# Editing a nanobody against a PPC domain-containing protein

A glutamate on a strand of the target, a PPC domain-containing protein from Bacillota, stood out in the binding site: it took hydrogen bonds from two aromatic residues of the starting nanobody. Every structure and binding effect described here was a computational prediction, not a measurement.

Target sequence: MKCKKFGGTLVLRVDRGEELIQSIQNACERENVKFGSITGLGAVDHAVVGLYRVAEHRYYSNTFDGEMELTSLVGSVTEMSGRTYLHLHANFATADGQVVGGHLNEAVVSGTGEIFIQIIGGGLGRRADAVTGLNLFDL

Starting binder: QVQLVESGGGLVQAGGSLRLSCAASGFTFGIQNMAWYRQAPGKEREWVAAISADGSYTKYADSVKGRFTISRDNAKNTVYLQMNSLKPEDTAVYYCYVYDGEPYWGQGTQVTVSA

Predicted structure:
Amino acid sequence: MKCKKFGGTLVLRVDRGEELIQSIQNACERENVKFGSITGLGAVDHAVVGLYRVAEHRYYSNTFDGEMELTSLVGSVTEMSGRTYLHLHANFATADGQVVGGHLNEAVVSGTGEIFIQIIGGGLGRRADAVTGLNLFDL
Amino acid sequence: QVQLVESGGGLVQAGGSLRLSCAASGFTFGIQNMAWYRQAPGKEREWVAAISADGSYTKYADSVKGRFTISRDNAKNTVYLQMNSLKPEDTAVYYCYVYDGEPYWGQGTQVTVSA
């Protein structure tokens, strides 16, 4: 993965065979990003996405194999316990034009990943919430 | 509480084999996909292999294809990484990974492959 800062934005090129979330994590740690918004697009051949069912406090995921267009990646970078905390959702278009997506768990690049991290000044933490079972923005 | 405990690491000569195990608890193991990552000295952590919840789908990094096999035993809540034809380049700390609403990592097991 290659990254370069342009003003308040990190621009990432995620290369073939690299995993998207780990690449974003590495870039944020390398550049000491504490708070930001994330967008991106690309091409992948492995994706794991899911849905958190709040009433059950359980996460359900599905694996998708084969070439797919990453049509949208959205998310945030914050801090939790002094560490980079990523929250990412993504949609993938299959060869027949169906779209699969959800809370992004893992995706491996087959072509390229184009990722933009807009750095926001200050910082934002996370707070564990027993009612939902989620790590919420600490606002 | 989600817990992942890796074992089976050690020192091995090039061309040798190791089998890593990851004992999982604190979540519904049979519905979650599992993965192995590794971090070599002075390098960033990288994805190695993934397996679907029912074990029907596996995927490998190009650097390990044909040498490594991921498998799982849902009755024992355990995921495995069989590593054959080991190379010095495979020297790393190996991490078991699950995403269960949050990313969870084991503490890692050291694999050292000597020339």
């Amino acid at each position: 993965m290659k990254c370069k800062k342009f003003g308040g934005t990190l621009v990432l090129r995620v290369d073939r065979g690299e995993e998207l979330i780990q690449s974003i994590q590495n870039a944020c740690e390398r550049e000491n990003v504490k708070f930001g918004s994330i967008t991106g697009l690309g091409a992948v051949d492995h994706a794991v996405v899911g849905l958190y069912r709040v009433a059950e406090h359980r996460y359900y995921s599905n694996t998708f194999d084969g070439e797919m267009e990453l049509t949208s990646l959205v998310g945030s970078v914050t801090e939790m316990s002094g560490r980079t905390y990523l929250h990412l959702h993504a949609n993938f278009a299959t060869a027949d034009g169906q779209v699969v997506g959800g809370h992004l768990n893992e995706a491996v690049v087959s072509g390229t990943g184009e990722i933009f991290i807009q750095i926001i000044g200050g910082g934002l933490g996370r707070r564990a919430d027993a009612v939902t079972g989620l790590n919420l923005f600490d606002l | 509480q989600v817990q992942l405990v890796e074992s089976g690491g050690g020192l091995v000569q090039a061309g040798g084999s190791l089998r890593l195990s990851c004992a999982a608890s604190g979540f519904t193991f049979g519905i979650q996909n599992m993965a192995w990552y590794r971090q070599a000295p002075g390098k960033e952590r990288e994805w190695v292999a993934a397996i679907s919840a029912d074990g029907s789908y596996t995927k490998y990094a190009d650097s390990v294809k044909g040498r490594f096999t991921i498998s799982r035993d849902n009755a024992k809540n355990t995921v495995y990484l069989q590593m054959n034809s080991l190379k010095p380049e495979d020297t790393a700390v190996y991490y078991c990974y699950v995403y269960d609403g949050e990313p969870y990592w084991g503490q890692g097991t050291q694999v050292t492959v000597s020339a």

Numbering ran sequentially along each chain, not by an antibody scheme. The glutamate was target E106, and its partners were binder framework residues Y37 and W47. Each mutant was built on the best design so far, called the baseline, and compared with it.

## 1. A53P+Y99H

Following A53P+Y99H, the binder was predicted to bind far more tightly. In CDR3, H99 kept the tyrosine's packing against target Y59, H103 and N105 and its hydrogen bond to H103, and added one to N105. In CDR2, P53 only grazed target T63, where alanine had made no lasting contact.

Elsewhere, the backbone of binder R45 gained a bond to target N26, while binder Y57 stopped packing against target H46 and binder Y97 lost its bond to the target N105 side chain. Histidine's compact polar ring may have suited this polar patch, but neither edit was tested alone. Both entered the baseline.

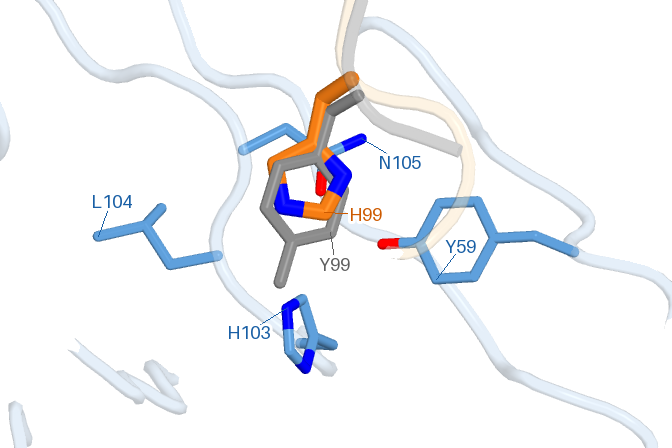
Y99H beside target Y59, H103, L104 and N105, with the old side chain gray, the new one orange and target residues blue. Here and below, any dashes link polar atoms that lie close in one sampled model; the description keeps to bonds found in a majority of the models.

## 2. N33S

For the N33S mutant, computed binding was much weaker than the baseline's. N33 in CDR1 had rested against target V48, and with serine the binder could not be placed reliably. The shorter side chain perhaps failed to reach that surface.

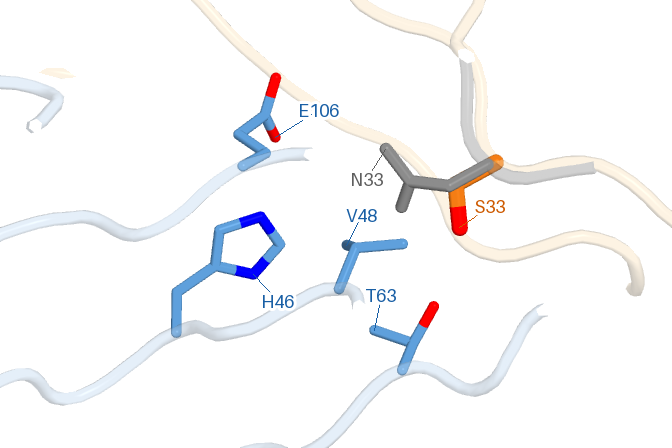
N33S laid onto the baseline's pose, near target H46, V48, T63 and E106.

## 3. N33L+G101H

With N33L+G101H introduced, predicted affinity fell sharply, and no dependable complex emerged. Leucine removed the polar amide beside target V48, while histidine added bulk where the CDR3 glycine had skimmed target Y59 and H103. Either could have been responsible.

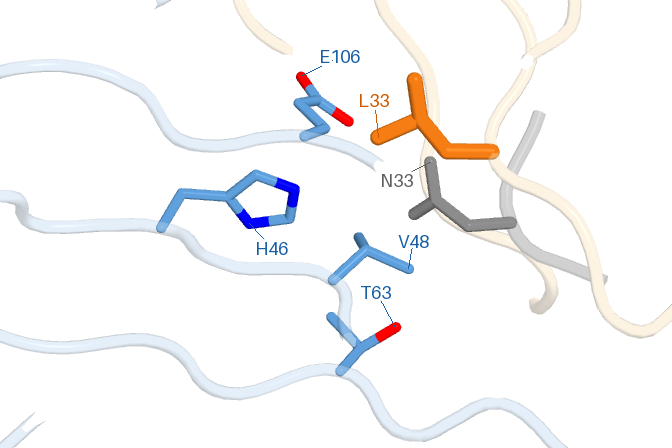
N33L with target H46, V48, T63 and E106.

## 4. A50T+D100Y

Versus the baseline, A50T+D100Y was modelled as much the weaker binder. Both original residues had made only glancing contact. T50 in CDR2 now packed against target H46 and E106 and hydrogen-bonded to the latter, and Y100 in CDR3 lay against target Y59.

Other hydrogen bonds were rearranged: binder N33 replaced Q32 as the partner of target S61, the binder G101 backbone replaced H99 at target H103, and H99 reached the backbone of target L104. These contacts did not explain so large a loss.

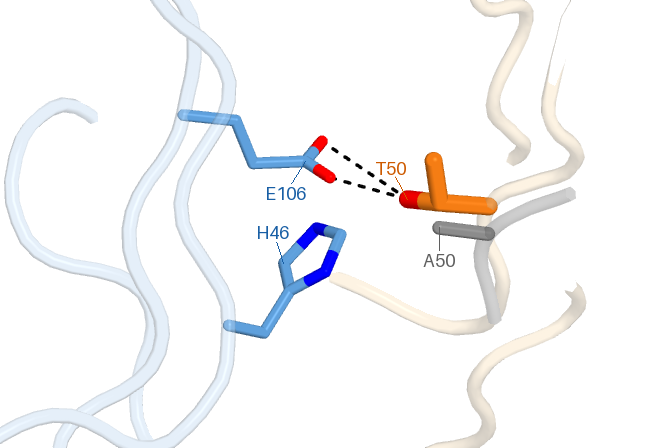
A50T beside target H46 and E106.

## 5. E102T

The E102T mutant was predicted to engage the target far less strongly than the baseline did. E102 in CDR3 had hydrogen-bonded to target Y85 and N135 and leaned on the Y85 ring. The mutant's placement was uncertain, possibly because threonine was too short to span both partners.

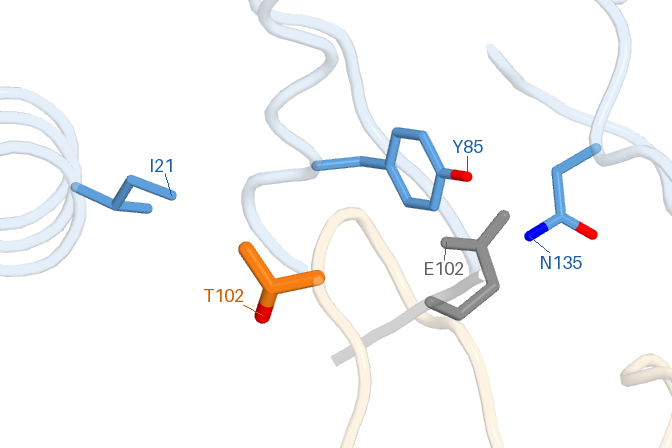
E102T with target I21, Y85 and N135.

## 6. A50W+D100I

Placed in the baseline, A50W+D100I seemed highly unfavorable to predicted binding, and it left no trustworthy structure. Tryptophan may have crowded target H46 and E106, which alanine had only brushed. Replacing the aspartate near target Y59 could also have mattered.

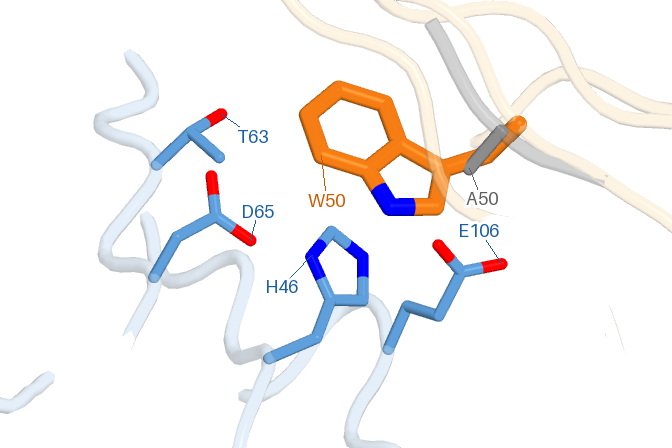
A50W with target H46, T63, D65 and E106.

## 7. P53V+Y57N

Following P53V+Y57N, the binder was expected to bind far less tightly. Y57 in CDR2 had hydrogen-bonded to target H46 and covered target T63 and D65, whereas N57 scarcely reached D65. V53 lost proline's light touch on target T63. The binder also shifted, and its R45 lost a bond to target Q22. Loss of the aromatic ring was a plausible cause, though not an isolated one.

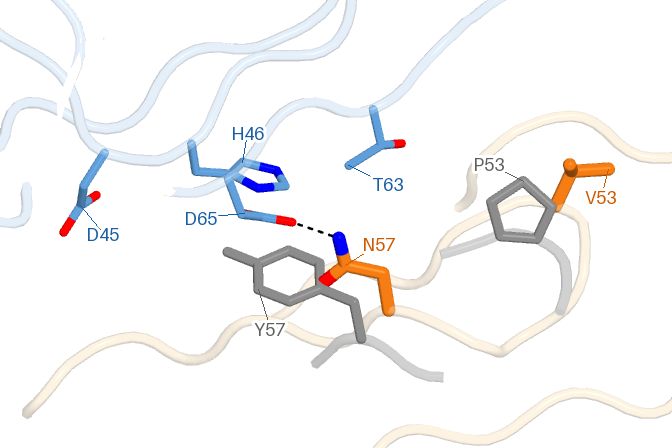
P53V+Y57N with target D45, H46, T63 and D65.

## 8. Q32G+Y57I

For Q32G+Y57I, modelled binding was much weaker than the baseline's, with no clear binding arrangement. Glycine removed the CDR1 side chain that had bonded to target S61, and isoleucine lacked tyrosine's hydroxyl for target H46. Both losses may have contributed.

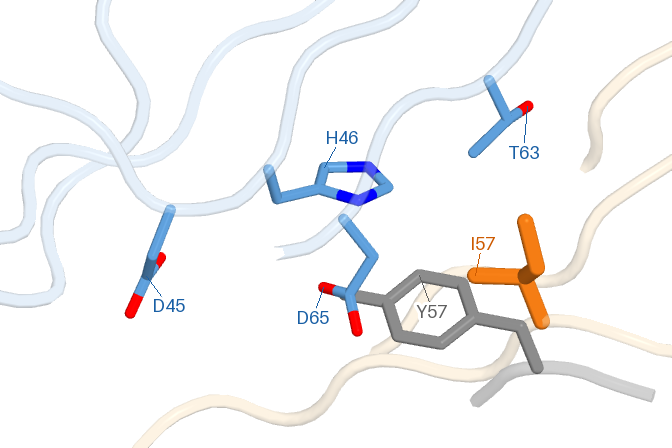
Y57I with target D45, H46, T63 and D65.

## 9. Y97F+E102A

With Y97F+E102A introduced, computed affinity dropped steeply and the complex became uncertain. The edits stripped CDR3 of the hydroxyl that had bonded to the target N105 backbone and the carboxylate that had held target Y85 and N135. The loop probably depended on at least one of them.

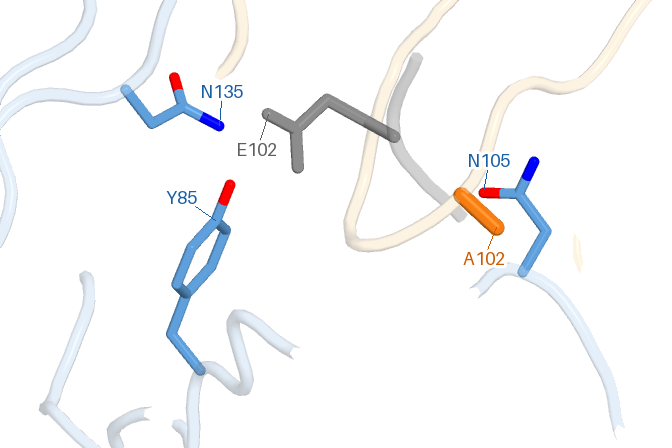
E102A with target Y85, N105 and N135.

## 10. Y97T

Versus the baseline, Y97T was predicted to be a far weaker binder, and it could not be positioned with confidence. Threonine kept a hydroxyl, but presumably held it too close to the binder's main chain to reach the target N105 backbone as tyrosine had.

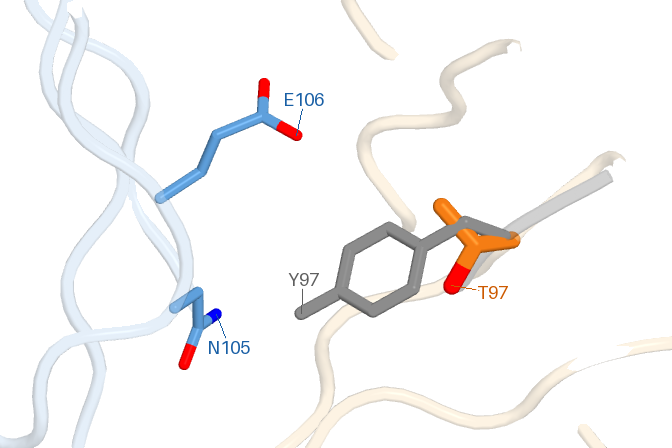
Y97T laid onto the baseline's pose, beside target N105 and E106.

## 11. G101R

The G101R mutant was computed to engage the target much less strongly than the baseline did, and it gave no reliable complex. Glycine had sat close to target Y59 and H103. Arginine may have found no room there, or may have disfavored a loop shape that glycine allowed.

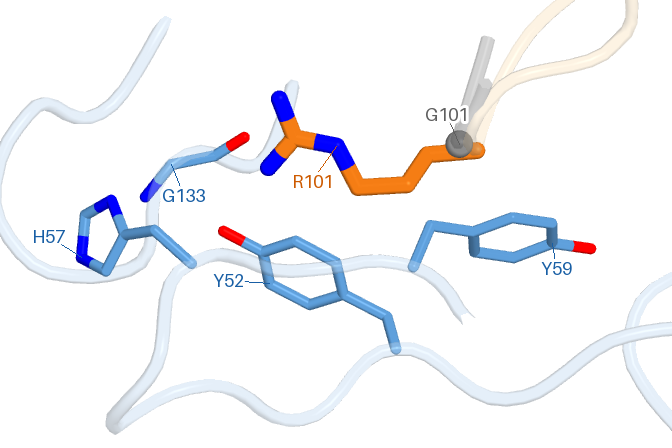
G101R laid onto the baseline's pose, near target Y52, H57, Y59 and G133.

## 12. K59Y+G101D

Placed in the baseline, K59Y+G101D appeared very unfavorable to modelled binding, leaving the binder's position unresolved. Binder K59 had formed a salt bridge with target D45 and packed against target H46. Tyrosine could not supply that charge, and aspartate replaced an apparently sensitive glycine, so either edit could have done the harm.

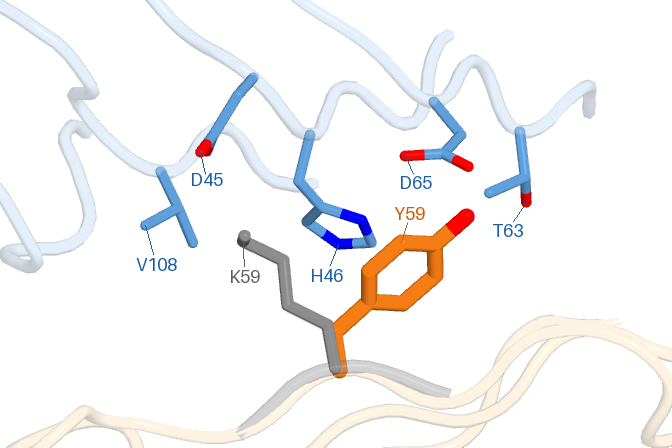
K59Y laid onto the baseline's pose, near target D45, H46, T63, D65 and V108.

## 13. E102M

Following E102M, the binder was predicted to hold the target far less tightly, with no convincing placement. Methionine had roughly glutamate's reach but no carboxylate for target Y85 and N135. Together with E102T, this suggested that the position needed the acidic group, and that length alone was insufficient.

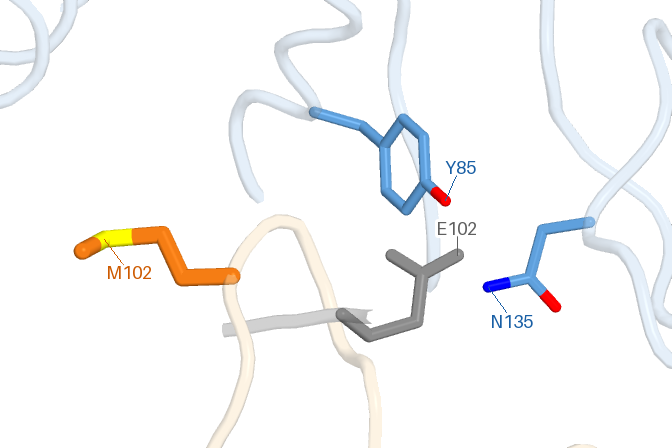
E102M beside target Y85 and N135.

## 14. T28D+Q32L

For T28D+Q32L, predicted binding was stronger than the baseline's. In CDR1, T28 had no lasting contact in the baseline, whereas D28 formed a salt bridge with target R58. L32 gave up glutamine's hydrogen bond to target S61 and merely brushed it. The new charge pair plausibly outweighed that loss, although the edits were not separated. Both were carried forward.

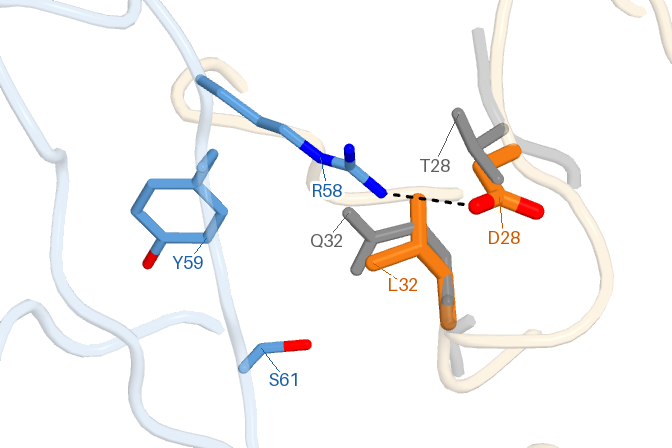
T28D+Q32L with target R58, Y59 and S61.

## 15. Y97K

With Y97K introduced, computed affinity rose. Lysine preserved the bond to the target N105 backbone and added a salt bridge with target E106, while the binder G101 backbone gained a bond to target H103. Like tyrosine, and unlike threonine or phenylalanine, lysine carried a hydrogen-bond donor at the end of a long side chain. Its charge probably supplied the advantage, and the edit joined the baseline.

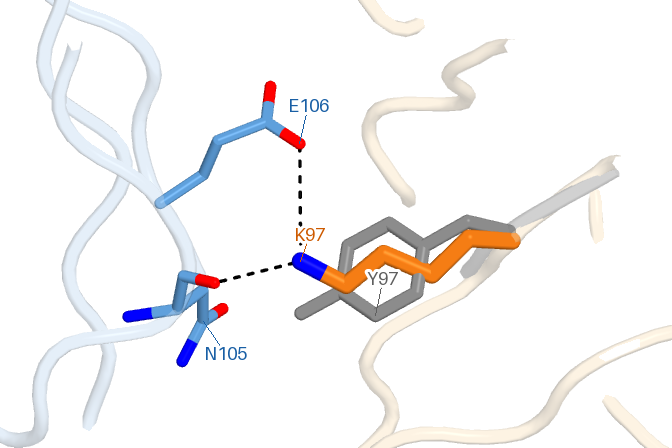
Y97K beside target N105 and E106.

## 16. I31E

Versus the baseline, I31E was predicted to be about as good a binder. I31 in CDR1 had lightly touched target R58, Y59 and S61, and glutamate grazed R58 and S61 without forming a salt bridge. Binder N33, W47 and Y57 lost hydrogen bonds to target T63, E106 and H46, respectively, and the contacts did not explain why this cost so little. The baseline kept I31.

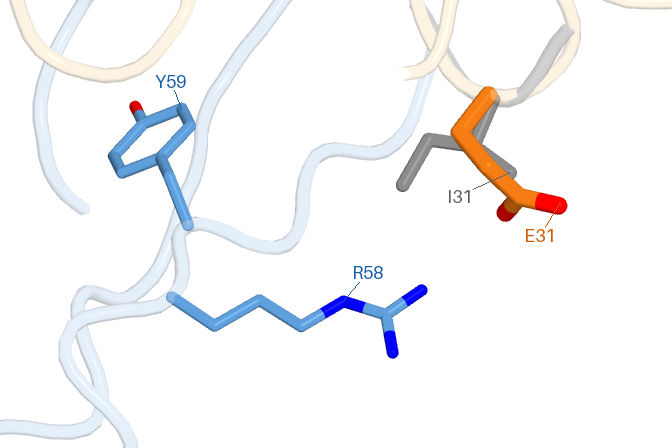
I31E beside target R58 and Y59.

## 17. N33R+G101N

The N33R+G101N mutant was modelled as engaging the target far less strongly than the baseline did, and its placement was unreliable. Binder N33 had packed against target V48 and bonded to target T63, a space that arginine may have overfilled. Asparagine at binder position 101 may also have disturbed the backbone bond to target H103.

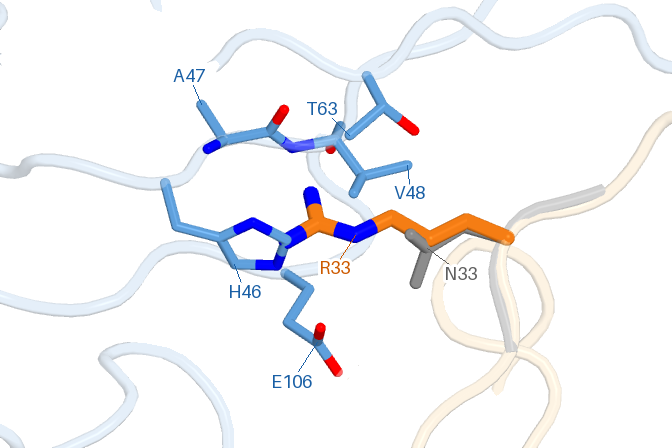
N33R laid onto the baseline's pose, near target H46, A47, V48, T63 and E106.

## What the target asked of a binder

The best design was mutant 15, carrying T28D+Q32L+A53P+Y97K+Y99H. It was predicted to bind far better than the starting nanobody, with a confidently modelled interface.

Final binder: QVQLVESGGGLVQAGGSLRLSCAASGFDFGILNMAWYRQAPGKEREWVAAISPDGSYTKYADSVKGRFTISRDNAKNTVYLQMNSLKPEDTAVYYCKVHDGEPYWGQGTQVTVSA

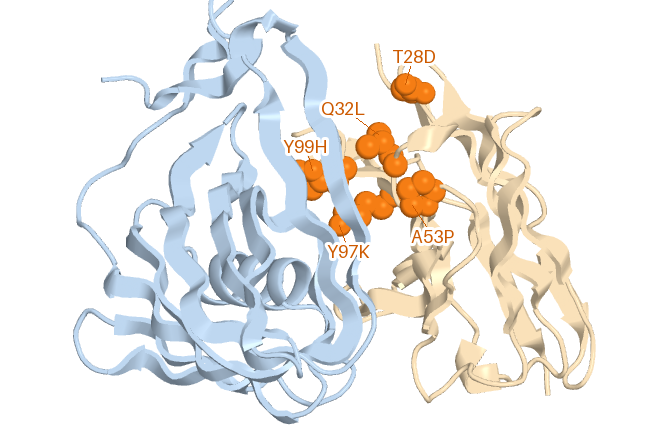
The final complex, with the target pale blue, the binder pale orange and side chains that differ from the start as orange spheres.

The predictions favored a polar CDR3: a long, positive donor at 97 for target N105 and E106, histidine at 99 against target N105, glycine at 101 beside target H103, and glutamate at 102 for target Y85 and N135. In the other loops they favored asparagine at 33 against target V48 and T63, and tyrosine at 57 across target H46, T63 and D65. Binder D28 and K59 complemented the charges of target R58 and D45. The evidence for positions 28, 57, 59 and 99 came only from paired edits.

The unedited framework also carried part of the interface. Binder Y37 and W47 bonded to target E106, binder R45 held target Q22 and N26, and binder E44 and D62 paired with target R30 and R16.

The predictions disfavored every tested replacement of binder N33, G101 or E102, a short side chain at 97, and paired edits that removed Y57 or enlarged A50 while replacing D100. Overall, they favored keeping the buried polar partners and matching the target's charges over simply adding bulk or contacts.